The target is dihydropteroate synthase from Nonomuraea, possibly a single domain of it.

Target sequence: MSPALVTPGAPWEPDWVQAHTPSEAARLSAEGRTALVRLPGQLDAALAAASVFRWHGATIFVTEHTDQVGLAVEMTDCLAGRRPPALTRRGLA

Starting nanobody, numbered sequentially like the target: QVQLVESGGGLVQTGGSLRLSCAASGRTFSIYNMGWFRQAPGKEREFVSSINRSGDLTFYANSVKGRFTISRDNAKNTVYLQMNSLKAEDTAVYYCAASSRRVIGIDSPKGYDYWGQGTQVTVSS

Computed backbone of the complex, before any changes:
């Protein structure tokens, strides 16, 4: 499932499960469930949390900073190899 | 690139309805997340609604929830905005936008790569 950004006032889908820690996000992701995280209101904290939670498999991010958090999530997916890369893995050795 | 053309705007009384359409041409429509934005005179362009590539997730600004419905038809390369219970504050130029971003739910114009020319919606009392 593509990662999604949701504002704090938006309704949740019934199958979204809140993760309060990166370990919970990883567990939910391993179970094939959709992990949601509520991000802090301050931008710097939101970006840091989004990156860590996305690395561990969170999919839904509750935030008012949809543009900036969206970029952080996309960058995290690029680093984790979830985007189609311009580079091959041979070039990383 | 994709070209976007909005239609369906016009003059309507408060409480009325309009259906906007946005026809896409060029590159494959189904690879884009689609959005509607609006801009009233003297104001910044603001988010109205968006829909993911498959059409199964939709997002709405608080000011339009329950009144507006976004949908898409990938076979016709078209996205729609059904606007019900229109209010004077809905008066604006409405723009269709397309995003190649993989993340969905972006409510900033900066997240959208392609834009239509807009269609005017005027709600009179």
């Amino acid at each position: 499932m593509s990662p999604a950004l949701v504002t704090p006032g938006a309704p949740w889908e019934p199958d979204w499960v809140q993760a309060h820690t990166p370990s919970e996000a990883a567990r939910l992701s391993a179970e094939g469930r959709t992990a949601l995280v509520r991000l802090p209101g301050q931008l710097d904290a939101a970006l840091a949390a989004a990156s860590v939670f996305r690395w561990h498999g969170a999919t839904i991010f509750v935030t008012e900073h949809t543009d900036q958090v969206g970029l952080a999530v996309e960058m995290t997916d690029c680093l984790a190899g979830r985007r189609p890369p311009a580079l091959t893995r041979r070039g990383l050795a | 690139q994709v070209q976007l053309v909005e239609s369906g705007g016009g003059l309507v009384q408060t409480g009325g309805s309009l259906r906007l359409s946005c026809a896409a041409s060029g590159r494959t429509f189904s690879i884009y997340n689609m959005g509607w934005f609006r801009q009233a005179p003297g104001k910044e362009r603001e988010f109205v609604s968006s829909i993911n590539r498959s059409g199964d997730l939709t997002f709405y600004a608080n000011s339009v929830k329950g009144r507006f419905t976004i949908s898409r038809d990938n076979a016709k390369n078209t996205v729609y905005l059904q606007m019900n219970s229109l209010k004077a504050e809905d008066t604006a130029v409405y723009y269709c936008a397309a995003s190649s971003r993989r993340v969905i739910g972006i409510d900033s114009p900066k997240g959208y790569d392609y834009w239509g020319q807009g269609t005017q919606v005027t709600v009179s009392s």

All structures and binding effects described here were computed, and none was measured.

The first design combined two mutations in the binder's CDR3, Arg101→Val and Ile104→Trp. Arg101 had rested against the target's Leu71 and Glu74, while Ile104 touched target Ala4 and made backbone hydrogen bonds with target Pro3 and Leu5. The pair probably left the binder holding the target far less tightly. The variant could not be placed reliably, and either the shortening at 101 or the added bulk at 104 could have been responsible. The starting design remained the running best.

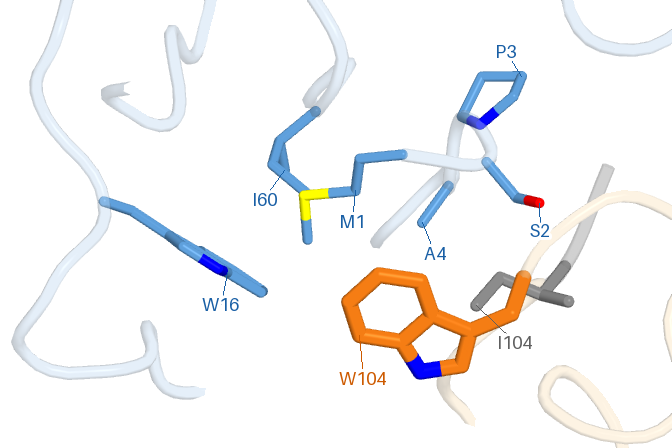
Ile104→Trp near target Pro3, Ala4 and Trp16, with the old side chain gray, the new one orange and the target's residues blue. In every panel, a dashed line is a polar contact in that particular model; some don't hold up in repeat predictions, and the text doesn't count them.

Val103→Arg changed a CDR3 residue that nestled among the target's Pro3, Leu5, Gly70, Val73 and Glu74, with its backbone hydrogen-bonded to Glu74. Against the target, the mutation made for a worse predicted binder, with no dependable binding geometry. A long, charged side chain presumably fitted poorly in this mostly nonpolar niche, even with a glutamate nearby. Val103 stayed.

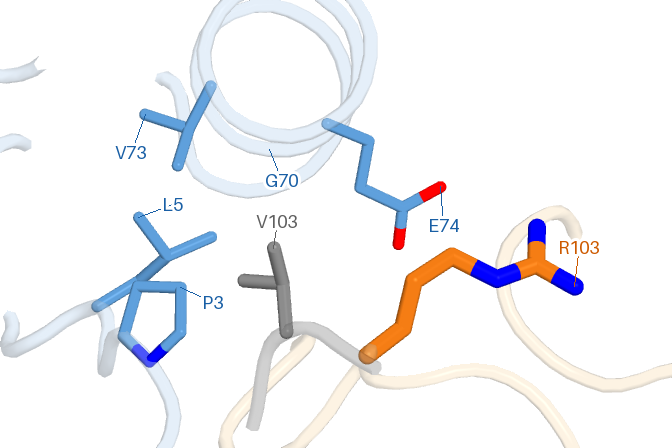
Val103→Arg laid onto the earlier pose, with target Pro3, Leu5, Gly70, Val73 and Glu74.

Arg101→Ile replaced only the arginine lying against target Leu71 and Glu74. With isoleucine in place, predicted binding fell sharply, and the arrangement of the complex became uncertain. Isoleucine, like the valine tried earlier, branches close to the backbone, which may have suited this part of the loop poorly. The mutation was dropped.

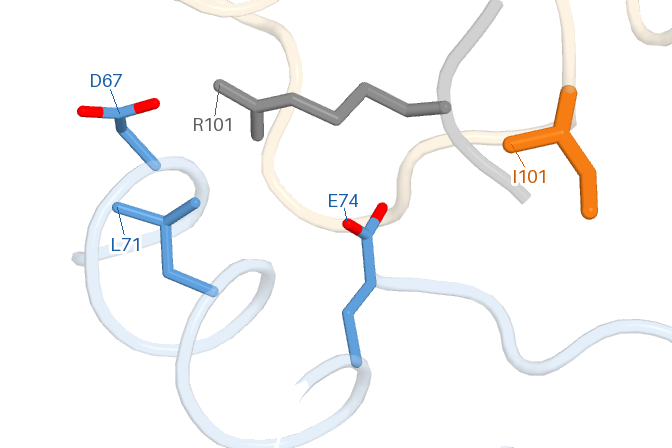
Arg101→Ile laid onto the earlier pose, with target Asp67, Leu71 and Glu74.

Arg101→Phe put an aromatic ring at the same position beside target Leu71 and Glu74. This variant's engagement with the target likely intensified a great deal, and it became the running best. The binder shifted, with Phe101 lying against target Arg83 and Pro84 and its backbone hydrogen-bonding to Arg83. In CDR2, Leu57 gained contact with target Trp16 and Ile60, and Phe59 with target Val6. In exchange, Arg102 lost its backbone bond to target Glu74, and Ile104 lost its links to target Pro3 and Ala4. Since isoleucine had fared badly, hydrophobicity alone was an unlikely explanation. The flat ring may have favored a seating that engaged CDR2 more fully.

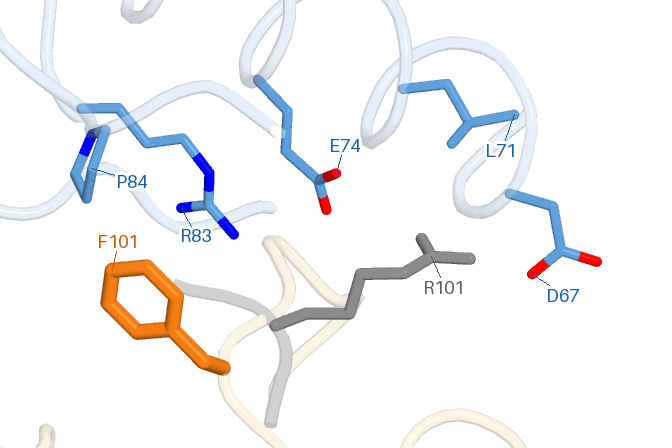
Arg101→Phe with target Leu71, Glu74, Arg83 and Pro84.

The next design carried Leu57→Met and Phe59→Leu in CDR2. Leu57 had touched target Trp16 and Ile60, and Phe59 had spread across target Val6, Ala10, Pro11, Glu13 and Trp16. Together the mutations probably tightened binding, and both entered the running best. Met57 now lay by target Met1 and Ala4, Leu59 kept Pro11, Glu13 and Trp16, and the binder's Asp107 reached target Ala10. More compact packing at 59 may have helped, but this comparison could not divide the credit.

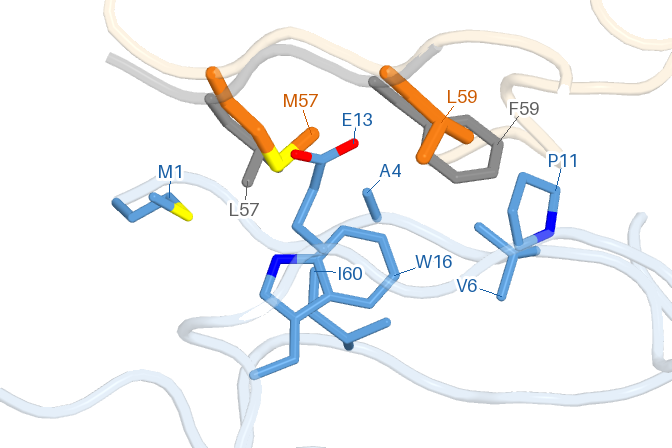
Leu57→Met and Phe59→Leu with target Met1, Ala4, Pro11, Glu13, Trp16 and Ile60.

Leu59→Gly removed the side chain that met target Pro11, Glu13 and Trp16. It made for a much worse predicted binder, with no well-defined position on the target. Glycine presumably left the proline and tryptophan rings uncovered and made the backbone more flexible. Leu59 was retained.

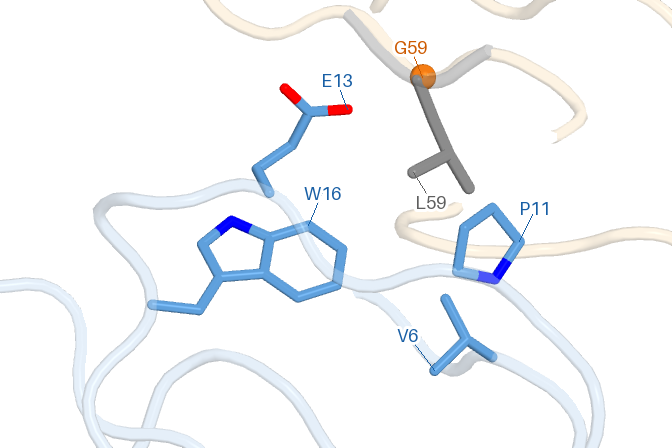
Leu59→Gly laid onto the earlier pose, with target Val6, Pro11, Glu13 and Trp16.

Leu59→Phe returned the original ring to that patch of target Pro11, Glu13 and Trp16, this time alongside the binder's Met57. With it in place, computed binding dropped steeply, and no trustworthy complex emerged. Phenylalanine had been accommodated alongside Leu57, so the two positions appeared to depend on each other, perhaps because they shared the surface around target Trp16. The running best was unchanged.

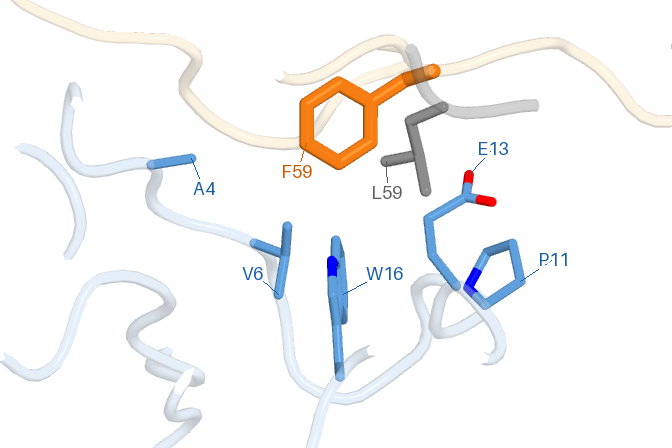
Leu59→Phe with target Val6, Pro11, Glu13 and Trp16.

Met57→Leu reverted the other CDR2 position, where methionine had touched target Met1 and Ala4. The variant's engagement with the target likely strengthened, making it the running best. Leu57 kept Met1 and recovered target Trp16 and Ile60, plausibly a better nonpolar fit. The binder's framework Lys65 gained a hydrogen bond to the backbone of target Trp12, and Arg102 met target Pro3 while approaching the like-charged target Arg54. Backbone bonds from Phe101 to target Arg83 and from Val103 to target Glu74 disappeared. The reversion also isolated Phe59→Leu as the useful half of the earlier pair.

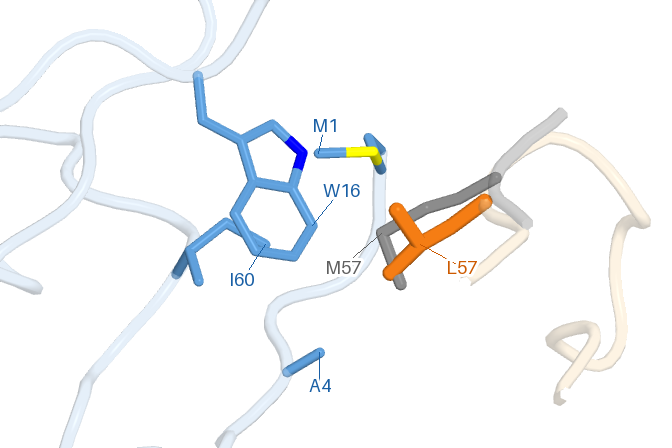
Met57→Leu with target Met1, Ala4, Trp16 and Ile60.

Thr58→His in CDR2 came together with Arg102→Tyr in CDR3. Thr58 had only grazed target Glu13, whereas Arg102 touched target Pro3, formed salt bridges with target Glu74 and Asp77, and sat near target Arg54. These mutations probably loosened binding greatly and were discarded. The binder moved, His58 still just brushed Glu13, and Tyr102 kept only Pro3. Losing the charge pairing with the acidic helix was a plausible cause, although the histidine could have contributed.

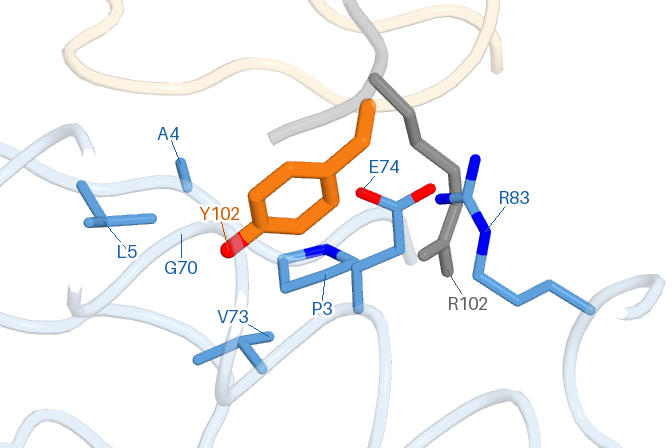
Arg102→Tyr with target Pro3, Val73, Glu74 and Arg83.

Another design paired Leu59→Met with Ser108→Arg. Leu59 had covered target Pro11, Glu13 and Trp16, and Ser108 in CDR3 had made only glancing contact with target Thr7. The result was an essentially unchanged binder by prediction, so the running best stood. Met59 lay against target Val6, Pro11 and Trp16, and Arg108 against Thr7. The binder's Tyr60, Phe101 and Val103 gained backbone hydrogen bonds to target Glu13, Arg83 and Glu74, respectively. Arg102 lost its Pro3 contact and its Glu74 salt bridge but escaped target Arg54. Gains and losses seemingly balanced, with methionine a passable substitute for leucine.

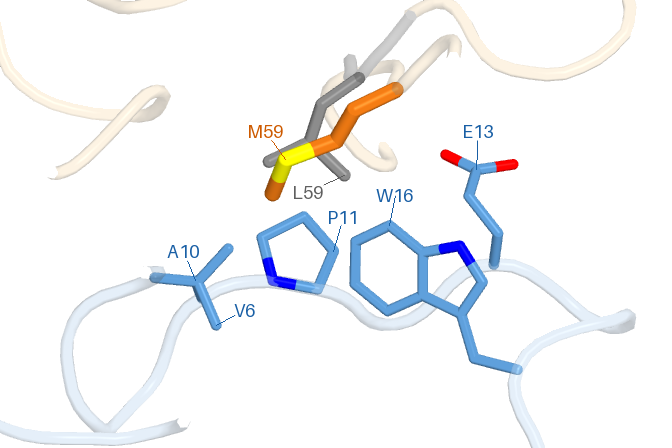
Leu59→Met with target Val6, Pro11, Glu13 and Trp16.

Asp107→Phe altered a CDR3 residue that touched target Val6, Thr7 and Ala10 and hydrogen-bonded to both the side chain and backbone of Thr7. With phenylalanine there, predicted binding fell a long way, and the binder's placement was unresolved. The ring could not make those hydrogen bonds and may also have crowded the target's loop. Asp107 was kept.

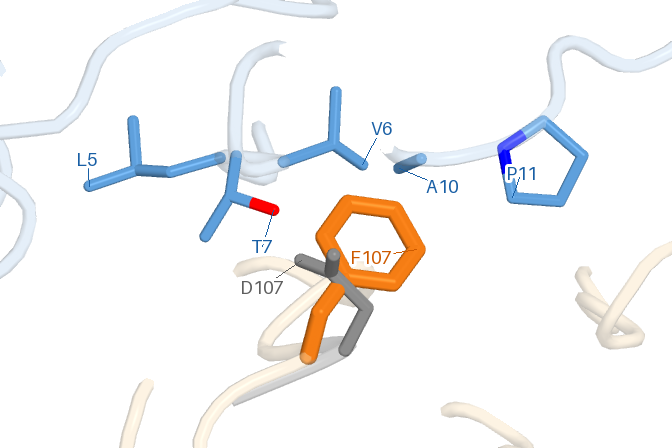
Asp107→Phe laid onto the earlier pose, with target Val6, Thr7 and Ala10.

Ile104→Leu moved a side-chain branch on the CDR3 residue whose backbone paired with that of target Leu5. The variant's engagement with the target likely faded markedly, and it was set aside. Leu104 lost the pairing and merely skimmed target Leu5 and Asp67. Phe101 and Val103 regained their backbone bonds to the target, while Arg102 lost target Pro3 and its salt bridge to target Glu74. Those side effects had also appeared in the Met59/Arg108 design at no net predicted cost, which pointed to the lost pairing. Isoleucine favors an extended backbone and may have held the loop against the target's strand.

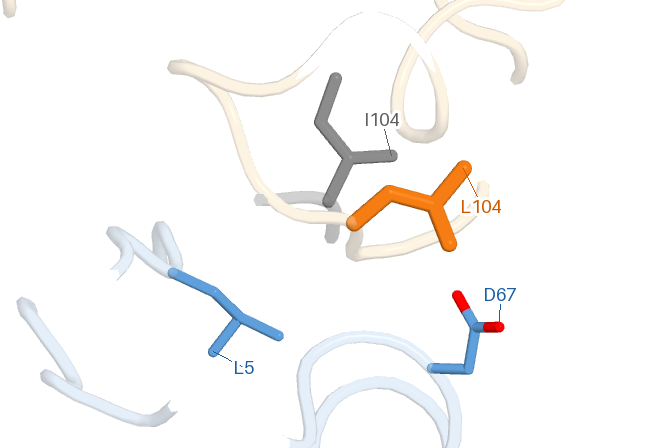
Ile104→Leu with target Leu5 and Asp67.

Asp56→Lys and Thr58→Asp rearranged the charges in CDR2, where Asp56 had touched target Met1 and Thr58 lay at the fringe of target Glu13. They probably left the binder gripping the target much more weakly and were not kept. No reliable complex was obtained. Asp58 might have repelled Glu13, or Lys56 the target's amino terminus, but the sparse original contacts did not settle the cause.

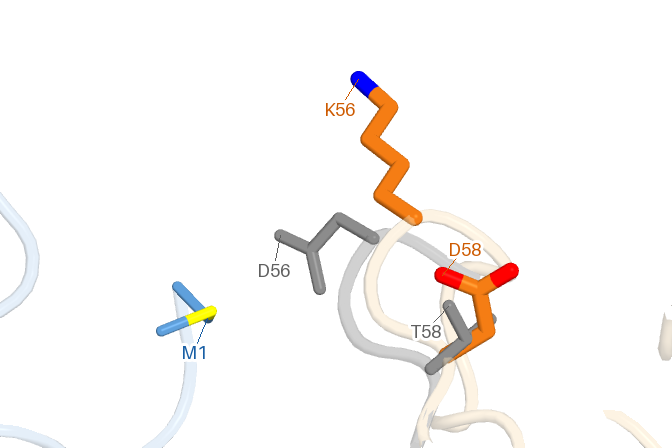
Asp56→Lys and Thr58→Asp laid onto the earlier pose, with target Met1.

Arg102→Lys and Asp107→Asn were conservative CDR3 substitutions, one at the salt bridges to target Glu74 and Asp77, the other at the hydrogen bonds to target Thr7. Against the target, they made for a far worse predicted binder and were rejected. Lys102 scarcely reached target Glu74 and Arg83 and formed no salt bridge. Asn107 preserved the bonds to Thr7 but lost the packing around them. Arginine's reach and broad charged tip may have mattered beyond charge alone, though neither mutation was tested separately.

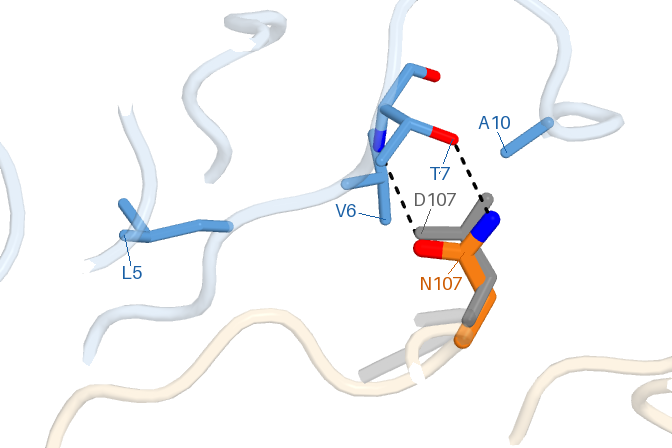
Asp107→Asn with target Leu5, Val6, Thr7 and Ala10.

Asp56→Ile and Gly105→Phe introduced nonpolar bulk in both loops. Asp56 had contacted target Met1, and Gly105 in CDR3 had lightly touched target Leu5 and Thr66. With both mutations present, computed binding declined steeply and no convincing geometry was found, so neither advanced. Gly105 sat between the binder residues that paired with the target's strand, where a ring may have distorted the backbone, but Ile56 could not be excluded as a cause.

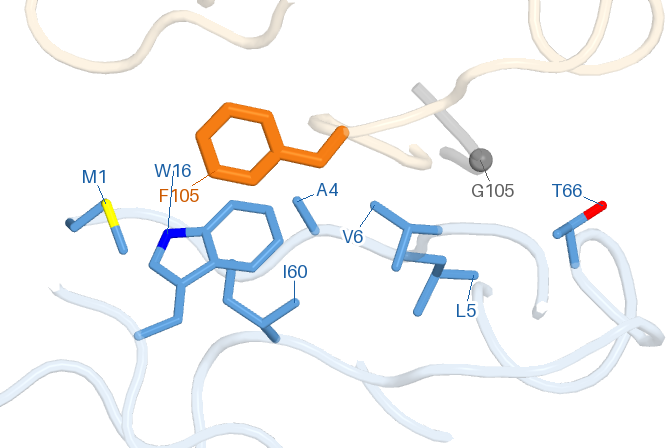
Gly105→Phe laid onto the earlier pose, with target Leu5, Val6, Trp16, Ile60 and Thr66.

Ile106→Leu changed a CDR3 residue that leaned on target Ala4 and Val6 and shared backbone hydrogen bonding with target Leu5. This variant's engagement with the target likely weakened greatly, and its placement was uncertain. As at 104, branching next to the backbone may have supported the strand-like shape. Ile106 remained.

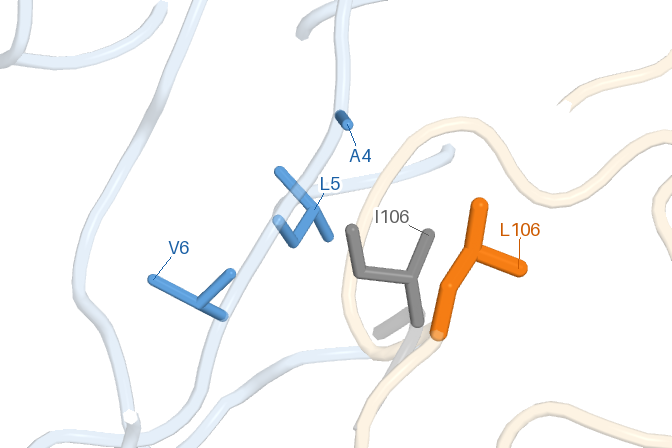
Ile106→Leu laid onto the earlier pose, with target Ala4, Leu5 and Val6.

Asp56→Arg and Arg102→Glu reversed the charges of the binder residues beside target Met1 and beside target Glu74 and Asp77, respectively. The pair probably left binding far weaker and was not adopted. No credible complex resulted. Glu102 would have faced acidic partners, a repulsion that nearby target Arg54 presumably could not offset, although Arg56 might also have hurt.

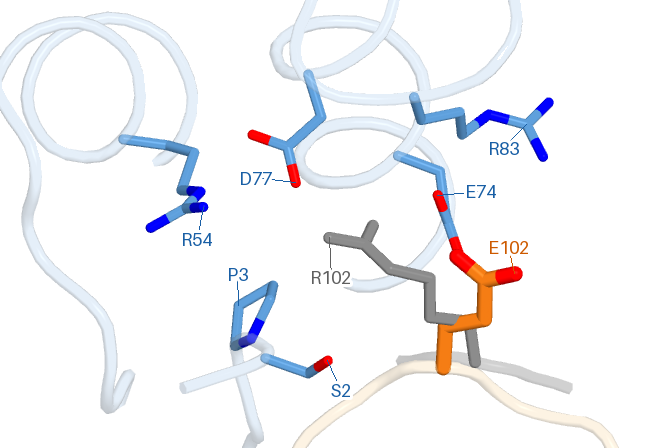
Arg102→Glu laid onto the earlier pose, with target Arg54, Glu74, Asp77 and Arg83.

The overall best was the design reached with Met57→Leu, which differed from the start only by Phe59→Leu and Arg101→Phe. It was predicted to bind far better than the starting nanobody, with a confidently modelled interface.

Final sequence: QVQLVESGGGLVQTGGSLRLSCAASGRTFSIYNMGWFRQAPGKEREFVSSINRSGDLTLYANSVKGRFTISRDNAKNTVYLQMNSLKAEDTAVYYCAASSFRVIGIDSPKGYDYWGQGTQVTVSS

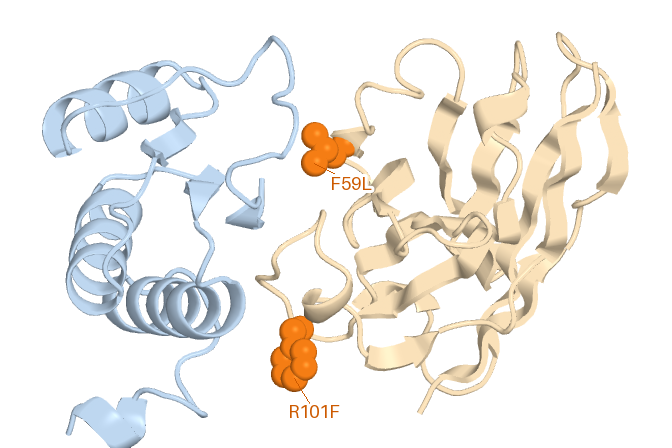
The whole final complex, with the target pale blue, the binder pale orange and the side chains that differ from the start as orange spheres.

For this target, the predictions favored a CDR3 running along the Ala4–Val6 strand, with the binder's Ile104 and Ile106 pairing with the backbone of target Leu5. Around that core they favored a small nonpolar valine at 103 between the target's strand and helix, arginine at 102 for target Glu74 and Asp77, and aspartate at 107 for target Thr7. In CDR2, leucines at 57 and 59 suited the surface around target Trp16, with framework Lys65 bonding to the backbone of target Trp12. Phenylalanine was preferred at 101, although it had no notable target contact in the final complex and may have acted through loop shape or seating.

The predictions disfavored leucine at 104 or 106, arginine at 103, isoleucine at 101, a ring at 107, and glycine or phenylalanine at 59, the latter especially alongside Met57. Replacing Asp56, Thr58, Arg102 or Gly105 also went with much weaker predicted binding, but only in paired mutations, so the case for preserving each was less certain.